# Shaping a nanobody against a CoA-binding domain

The target is a CoA-binding domain-containing protein from Chloroflexota. Every structure here is a prediction, and every verdict on binding is computed from those structures rather than measured.

Target sequence: MSKIKELVETPHTFAVVGVSQDKSKYGYELFEVLTKHGHTVMPVNPKYNNIEDCACYPSLAALPKVPDAVISAISPAAAEQLAETCADLHMPVLWMPPGTDSAEAIEVCKQKNLHAIYDICPVFVLKLPRERWTELP

Starting nanobody: QVQLVESGGGLVQAGGSLRLSCAASGSILRSFDMGWYRQAPGKQRELVAAIIGESLTYYADSVKGRFTLSRDNAKNTVYLQMNSLKPEDTAVYYCNVFYGEYYWGQGTQVTVSS

Structure prediction before any mutation:
Amino acid sequence: MSKIKELVETPHTFAVVGVSQDKSKYGYELFEVLTKHGHTVMPVNPKYNNIEDCACYPSLAALPKVPDAVISAISPAAAEQLAETCADLHMPVLWMPPGTDSAEAIEVCKQKNLHAIYDICPVFVLKLPRERWTELP
Amino acid sequence: QVQLVESGGGLVQAGGSLRLSCAASGSILRSFDMGWYRQAPGKQRELVAAIIGESLTYYADSVKGRFTLSRDNAKNTVYLQMNSLKPEDTAVYYCNVFYGEYYWGQGTQVTVSS
């Protein structure tokens, strides 16, 4: 079973780095779509104390538990450091949707044995009809 | 930051073919994900076909076998080849691209006459 299929088929816990209170932004949509599909989201953004009624954490280190995956909604310029931080905190998976990854970040994941998912947007995956999830890589 | 140019719509008789294009330009440094959606009058917008990642393609059951996606990465362009068109394929077709954020095209009309 693919890691993507595993993560989306049943309820999981995700930390989303870069969640915004701005409903027009990807970070908010990611928070919203994951929640609507029955997943638990721990938003991470030092600018906010809450996203809607959900506590928002200032850093990955401040999370109350290790998530099943960390998803990036921040710029690729920050991706290498995010990967280093995830590796240092022993995060199991780092998911970098298109436009949030970098070659440097992917290399950090390889060197540190951090499972990386990239070039696939989790929102696109979650919007597919559920019966199509058997086609996920 | 990303701009989309959709083209290729038009009027065609049932059984005919059209090829839609969605060209993405702007600050794209790597791959992007995309989907073609359509919205017929009085109906909700529906996902018709998508390319996700390098190789995952999706087709709605109503178009599978008749529609084919292809991608030209050098031009950041995705094509939807629509063969064996039916009157029920009549809709405005929209390109949706994800690259850091979502981008939507303005839509291109496809009209299939019986």
């Amino acid at each position: 079973m693919s890691k993507i299929k595993e993560l989306v088929e049943t309820p999981h816990t995700f930390a989303v780095v870069g969640v915004s209170q701005d409903k027009s932004k990807y970070g908010y949509e990611l928070f919203e779509v994951l929640t609507k599909h029955g997943h638990t989201v721990m938003p991470v953004n030092p600018k906010y104390n809450n996203i809607e009624d959900c506590a928002c954490y200032p850093s990955l280190a401040a999370l109350p538990k290790v998530p099943d995956a960390v998803i990036s909604a921040i710029s690729p310029a920050a991706a290498e450091q995010l990967a280093e931080t995830c590796a240092d905190l022993h995060m199991p998976v780092l998911w970098m949707p298109p436009g949030t990854d970098s070659a440097e970040a992917i290399e950090v994941c390889k060197q540190k044995n951090l499972h990386a998912i990239y070039d696939i947007c989790p929102v696109f995956v979650l919007k597919l009809p559920r019966e199509r999830w058997t086609e996920l890589p | 930051q990303v701009q989309l140019v959709e083209s290729g719509g038009g009027l065609v008789q049932a059984g005919g073919s059209l090829r839609l294009s969605c060209a993405a330009s702007g600050s794209i440094l790597r791959s992007f994900d995309m989907g073609w959606y359509r919205q017929a009058p009085g109906k909700q917008r529906e996902l018709v076909a998508a390319i996700i990642g390098e190789s995952l393609t999706y087709y709605a059951d109503s178009v599978k076998g008749r529609f084919t996606l292809s991608r030209d990465n050098a031009k950041n362009t995705v094509y939807l080849q629509m063969n064996s068109l039916k009157p029920e394929d009549t809709a405005v077709y929209y390109c949706n691209v994800f690259y850091g954020e979502y981008y939507w095209g303005q839509g291109t009309q496809v009209t299939v006459s019986s």

Numbering runs sequentially along each chain, without an antibody scheme. In the nanobody's CDR3, Phe98, Tyr99, Gly100 and Tyr102 spread over a patch that includes the target's Tyr26, Pro98, Cys121 and Phe124. In CDR1, Arg30 forms salt bridges with the target's Asp101 and Asp119, and Asp33 hydrogen-bonds to its Cys121 backbone. CDR2 covers the target's Ile120, Leu128 and Leu136, while framework Asp61 pairs with its Arg132.

Each step edits the template, meaning the best design so far, and is compared with it.

## Step 1: G53I and F98D

Problem: What happens when CDR2 gains a branched side chain and CDR3 trades a ring for an acid?

Solution: With G53I and F98D, predicted affinity falls sharply, and the template stays. Gly53 has a backbone hydrogen bond with the target's Asp119, and Phe98 touches its Tyr26, Pro97, Pro98, Cys121 and Phe124. The variant cannot be placed reliably. Burying a charge among these largely nonpolar residues is probably costly, though Ile53 may also interfere.

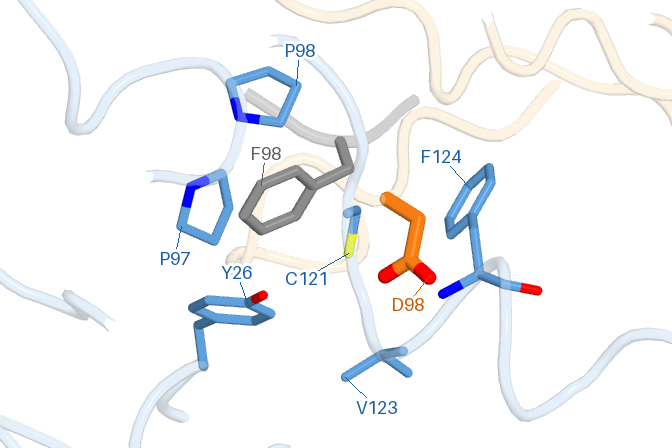
F98D, laid onto the earlier pose near the target's Tyr26, Pro98 and Phe124, with the old side chain gray, the new one orange and target residues blue. These views use one predicted model apiece and draw its polar contacts as dashes; some don't hold up in repeat predictions, and the text doesn't count them.

## Step 2: S31K and G100S

Problem: How do a lysine in CDR1 and a serine in CDR3 fare?

Solution: S31K and G100S leave computed binding essentially unchanged, so neither is kept. Lys31 gives up serine's hydrogen bond to the target's Asp119 and only grazes it. Ser100 retains the backbone bond to the target's Pro98 and adds contact with its Gly99. The loss and gain may cancel, or both may be minor.

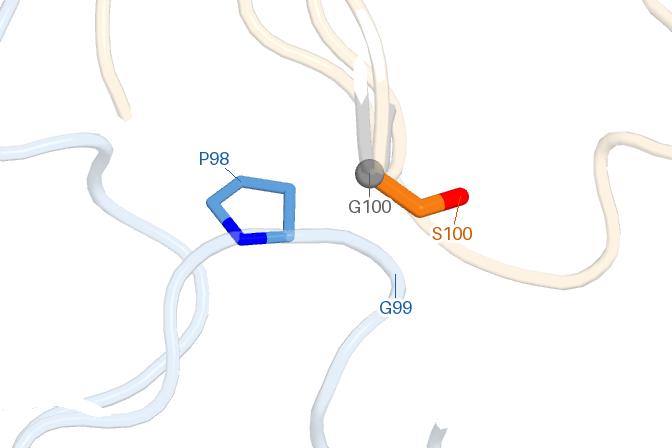
G100S beside the target's Pro98 and Gly99.

## Step 3: L56P and F98W

Problem: What follows from proline in CDR2 and a larger ring in CDR3?

Solution: The L56P and F98W variant is predicted to bind much more weakly and is dropped. Leu56 rests against the target's Glu135 and Leu136 in the template, but the variant has no dependable placement. Proline could distort CDR2, and tryptophan could overfill the space Phe98 occupies.

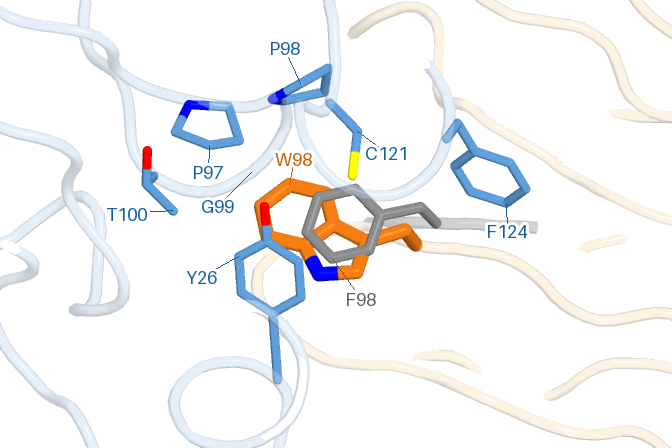
F98W with the target's Tyr26, Pro97, Pro98, Cys121 and Phe124.

## Step 4: L56Y and Y102F

Problem: What if CDR2 gains a tyrosine while CDR3 loses a hydroxyl?

Solution: Predicted affinity rises greatly with L56Y and Y102F, giving a new template. Tyr56 keeps leucine's contacts, reaches the target's Leu128 and hydrogen-bonds to its Glu135. Phe102 still meets the target's Tyr26, Glu29, Val123 and Phe124, and adds Cys121, perhaps because a plain ring suits this greasy surface. Either edit could carry the gain, which comes despite the binder's Arg30 losing its bridge to the target's Asp119.

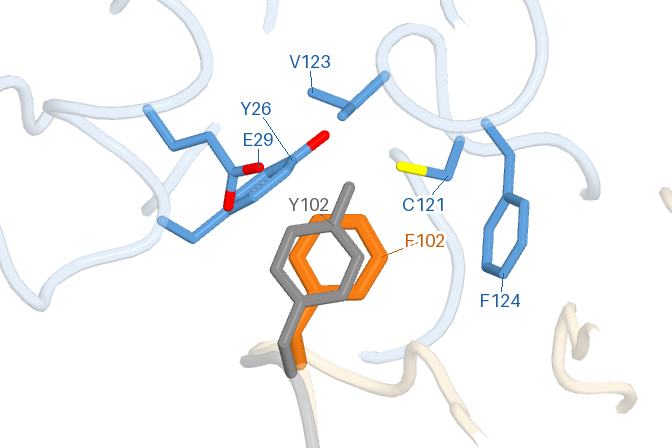
Y102F among the target's Tyr26, Glu29, Cys121, Val123 and Phe124.

## Step 5: M34N and Y56V

Problem: What does shrinking that tyrosine do, alongside a polar residue in CDR1?

Solution: Computed binding goes up with M34N and Y56V, and both carry forward. Val56 exchanges all of tyrosine's contacts for the target's Pro137, so the Glu135 hydrogen bond is evidently dispensable. Asn34, like methionine, only brushes the target's Phe124. The binder's Arg30 regains its bridge to the target's Asp119, but the contacts offer no clear explanation.

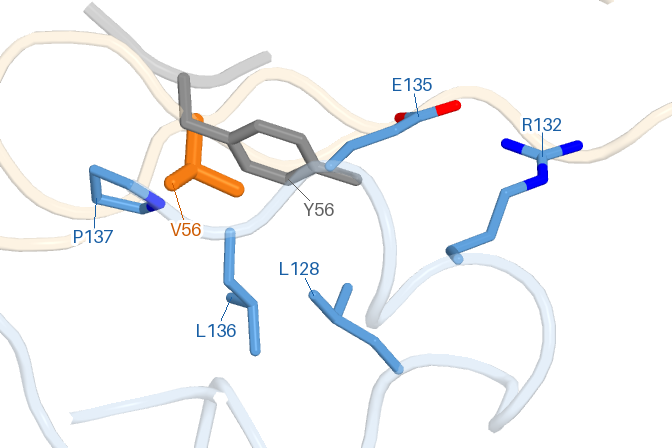
Y56V near the target's Leu128, Glu135, Leu136 and Pro137.

## Step 6: T57K and Y99N

Problem: How does the interface respond to lysine in CDR2 and an amide in CDR3?

Solution: T57K with Y99N is computed to be strongly unfavorable, and the template stands. Neither Thr57 nor Lys57 engages the target consistently. Tyr99 lies against the target's Pro98 and Gly99, which Asn99 hardly reaches. A broad ring probably covers this loop better than a short amide, although lysine may share the blame.

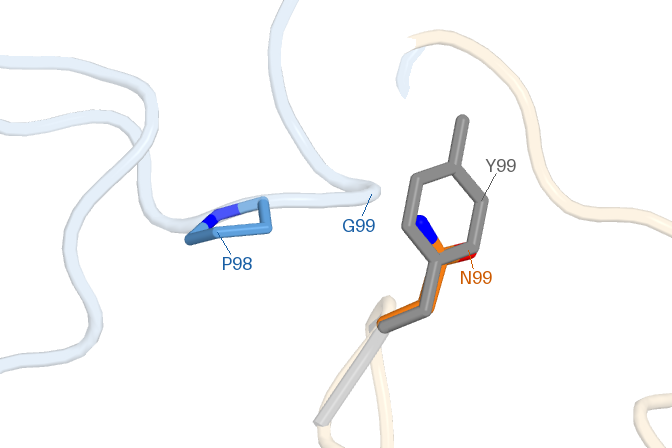
Y99N beside the target's Pro98 and Gly99.

## Step 7: D33H and F98L

Problem: What happens when CDR1 gains a ring and CDR3 gives one up?

Solution: Predicted affinity falls steeply with D33H and F98L, so both are discarded. His33 touches more of the target but loses aspartate's hydrogen bond to the target's Cys121 backbone. Leu98 no longer reaches the target's Pro97 or Phe124, and CDR2 loses bonds to its Asp119 and Arg132. Leucine may be too small to replace the ring.

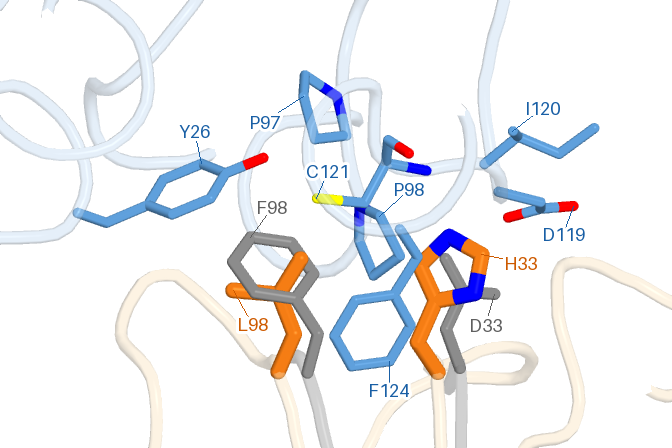
D33H and F98L with the target's Pro97, Pro98, Cys121 and Phe124.

## Step 8: N34M and T57K

Problem: What if methionine returns to CDR1, with lysine again in CDR2?

Solution: The N34M and T57K variant is predicted to bind more weakly and is set aside. Residue 34 stays marginal, and Lys57 merely skims the target's Arg132, Glu135 and Pro137. The binder's Phe102 slips from the target's Cys121. Both variants containing Lys57 fare badly, but neither isolates it.

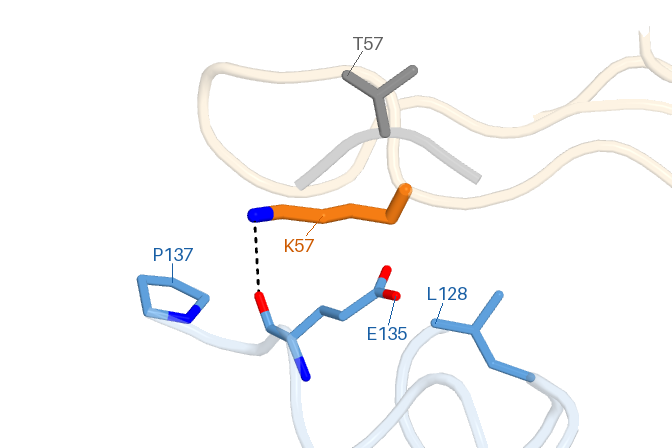
T57K near the target's Leu128, Glu135 and Pro137.

## Step 9: F32W and G100F

Problem: What does extra aromatic bulk do in CDR1 and CDR3?

Solution: Computed binding goes down with F32W and G100F, leaving the template in place. Trp32, like phenylalanine, scarcely meets the target's Pro98. Phe100 keeps the backbone bond and adds the target's Ile74, Ser75, Gly99 and Thr100, but the binder's Arg30 loses its bridge to the target's Asp119. The added bulk may unsettle CDR1.

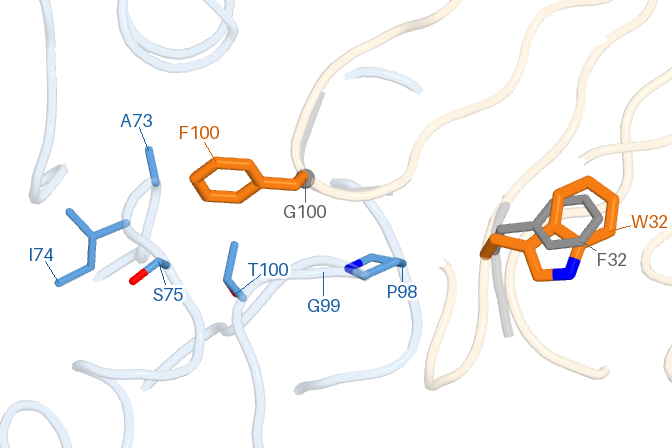
G100F and F32W with the target's Ile74, Ser75, Pro98 and Gly99.

## Step 10: I52W and G100N

Problem: How do tryptophan in CDR2 and asparagine in CDR3 compare with the residues they replace?

Solution: I52W and G100N make predicted affinity fall a long way, and neither survives. Trp52 keeps isoleucine's contacts with the target's Ile120, Phe124, Val125 and Leu128 and adds Leu136. Asn100 adds a hydrogen bond to the target's Gly99 backbone. These gains do not explain the result, though crowding or backbone strain might.

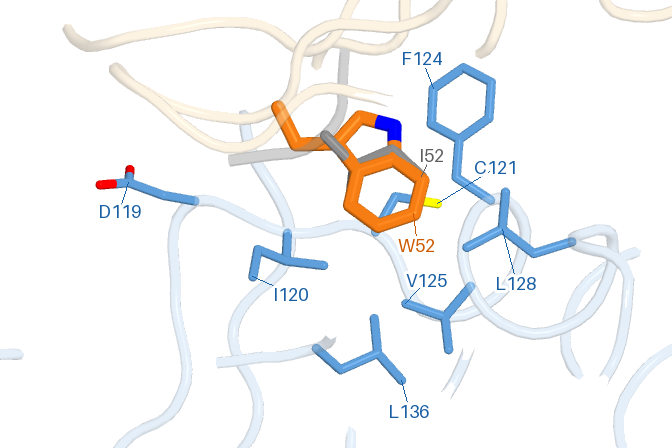
I52W among the target's Ile120, Phe124, Val125, Leu128 and Leu136.

## Step 11: D33G and Y59L

Problem: What follows from removing a CDR1 side chain and replacing a CDR2 tyrosine?

Solution: With D33G and Y59L, the nanobody is predicted to bind more tightly and becomes the template. The edited positions lose their hydrogen bonds to the target's Cys121 and Arg132, respectively. The binder resettles, giving up Arg30's salt bridges, while its Ser31 meets the target's Pro98 and its Phe32 forms a backbone bond with the target's Asp119. Glycine plausibly gives CDR1 room for this arrangement, although Leu59 may contribute.

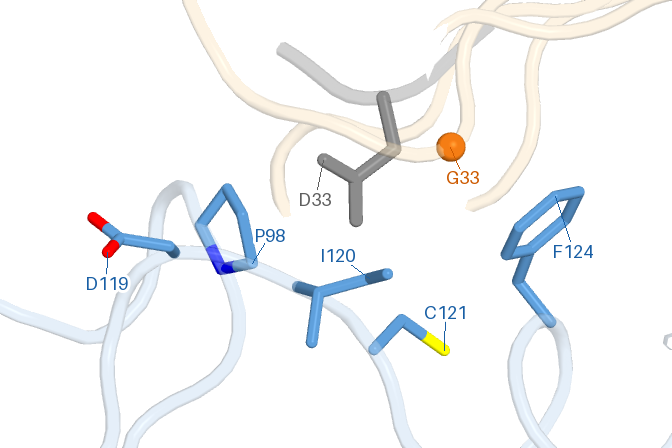
D33G near the target's Asp119, Ile120, Cys121 and Phe124.

## Step 12: F32H and T57I

Problem: What do a more polar ring in CDR1 and isoleucine in CDR2 bring?

Solution: F32H with T57I is computed to be highly unfavorable and is rejected. Phe32 sits against the target's Asp119, Ile120 and Pro137, whereas His32 has no lasting contact. Ile57 trades threonine's backbone bond with the target's Arg132 for contact with its Phe124. Losing the CDR1 foothold is a likely contributor.

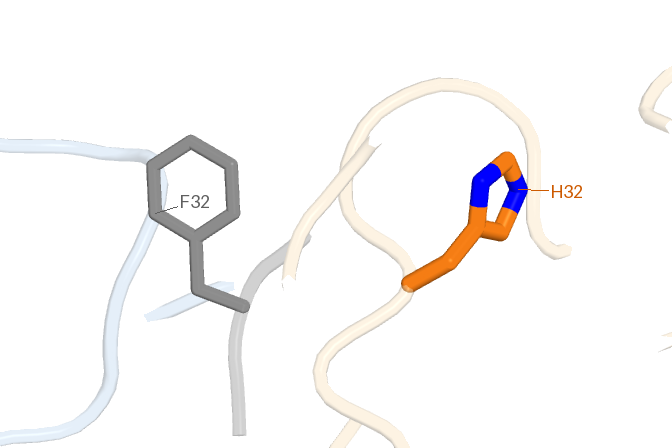
F32H, with the old binder laid onto the new pose and no target residue close enough to draw.

## Step 13: F98W and Y99W

Problem: How do adjacent tryptophans in CDR3 fare?

Solution: Computed binding goes down drastically with F98W and Y99W, so the template holds. The original rings both lie against the target's Pro98 and its neighbors, but the variant finds no trustworthy arrangement. Trp98 has the same company of events in step 3, a steep fall and an uncertain placement, which suggests limited room there.

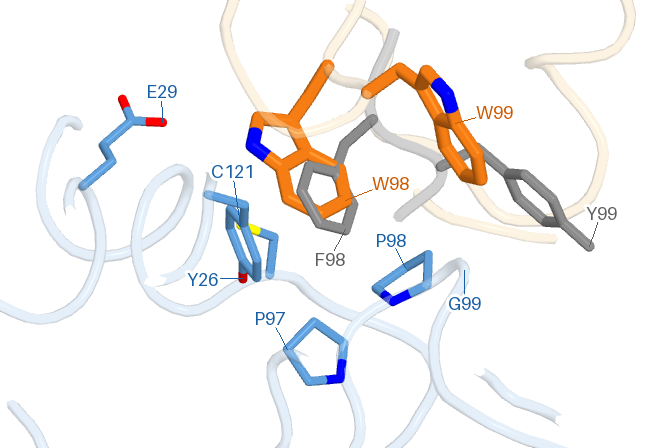
F98W and Y99W with the target's Tyr26, Pro97, Pro98 and Gly99.

## Step 14: F98V and F102L

Problem: What if both CDR3 phenylalanines become aliphatic?

Solution: The F98V and F102L variant is predicted to bind far more weakly and goes no further. Val98 loses the target's Pro97 and Pro98, while Leu102 leaves its Cys121 and Val123 and picks up Lys25. The binder moves, and its Phe32 loses the backbone bond to the target's Asp119. Smaller side chains apparently leave this patch underfilled.

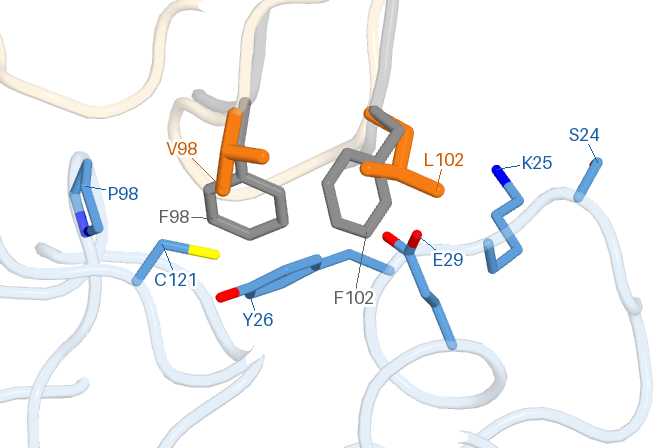
F102L and F98V near the target's Lys25, Tyr26, Pro98 and Cys121, with the old binder laid onto the new pose.

## Step 15: L59A and F98I

Problem: What comes of alanine in CDR2 and isoleucine in CDR3?

Solution: Predicted affinity falls with L59A and F98I, and the template is retained. Ala59 gains a backbone bond to the target's Arg132, and Ile98 swaps the target's Pro97 for its Phe124. The binder repositions, again breaking Phe32's bond to the target's Asp119. Leucine, valine and isoleucine at 98 all miss the target's Pro97, hinting that the ring's reach matters.

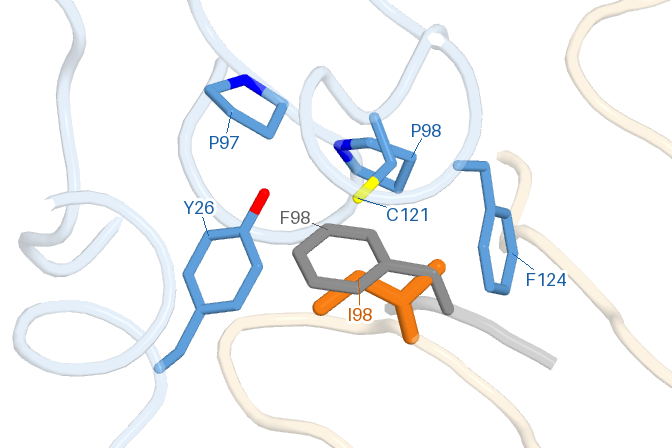
F98I among the target's Tyr26, Pro97, Pro98, Cys121 and Phe124.

## Step 16: I28V and I52L

Problem: What do conservative swaps in CDR1 and CDR2 achieve?

Solution: I28V with I52L is computed to be favorable, and both are kept. Residue 28 makes no regular target contact in either form. Leu52 stays on the target's Phe124 but exchanges its Leu128 for Glu135. The binder's Leu59 and Asp61 now hold the target's Arg132 through a backbone bond and a salt bridge, while its Thr57 lets go. A better-seated CDR2 may explain the gain.

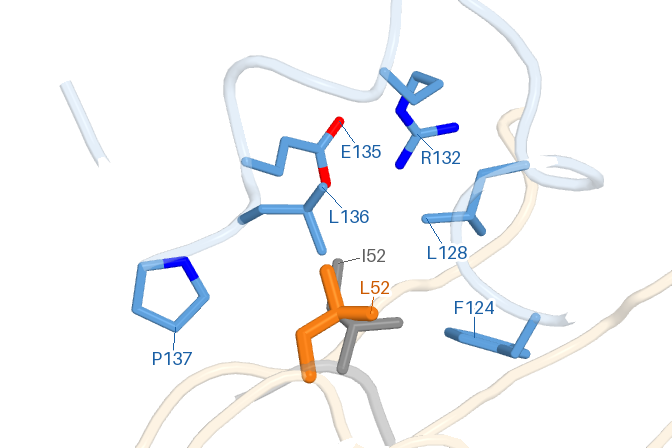
I52L near the target's Phe124, Leu128, Arg132 and Glu135.

## The resulting design

The best design comes from step 16 and carries I28V, D33G, M34N, I52L, L56V, Y59L and Y102F relative to the start. Its predicted affinity is far higher, and its interface is modelled with confidence.

Final nanobody: QVQLVESGGGLVQAGGSLRLSCAASGSVLRSFGNGWYRQAPGKQRELVAAILGESVTYLADSVKGRFTLSRDNAKNTVYLQMNSLKPEDTAVYYCNVFYGEFYWGQGTQVTVSS

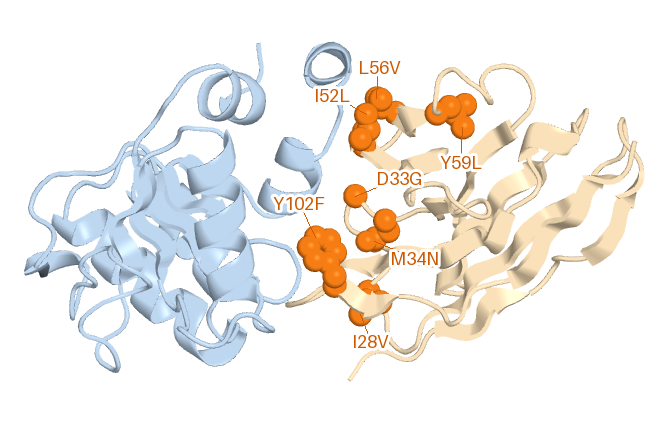
The whole final complex, with the target pale blue, the binder pale orange and side chains that differ from the start as orange spheres.

## What this target wants

The predictions favor an aromatic CDR3: Phe98 against the target's Tyr26, Pro97, Pro98 and Cys121, Tyr99 over its Pro98 and Gly99, and Phe102 by its Tyr26 and Val123. Binder position 100 does best small, with its backbone bonded to the target's Pro98.

In CDR1, they favor Gly33 beside Phe32, whose backbone bonds to the target's Asp119. Modest nonpolar side chains at binder positions 47, 50 and 52 cover the target's Phe124, while the binder's Tyr58, Leu59 and Asp61 engage its Arg132.

Since edits come in pairs, individual effects remain inferences. The clearest warning is against replacing Phe98, as every such variant is predicted to bind more weakly. The predictions also disfavor designs with tryptophan at 52, histidine at 32 or lysine at 57, and they do not reward extra contacts for their own sake.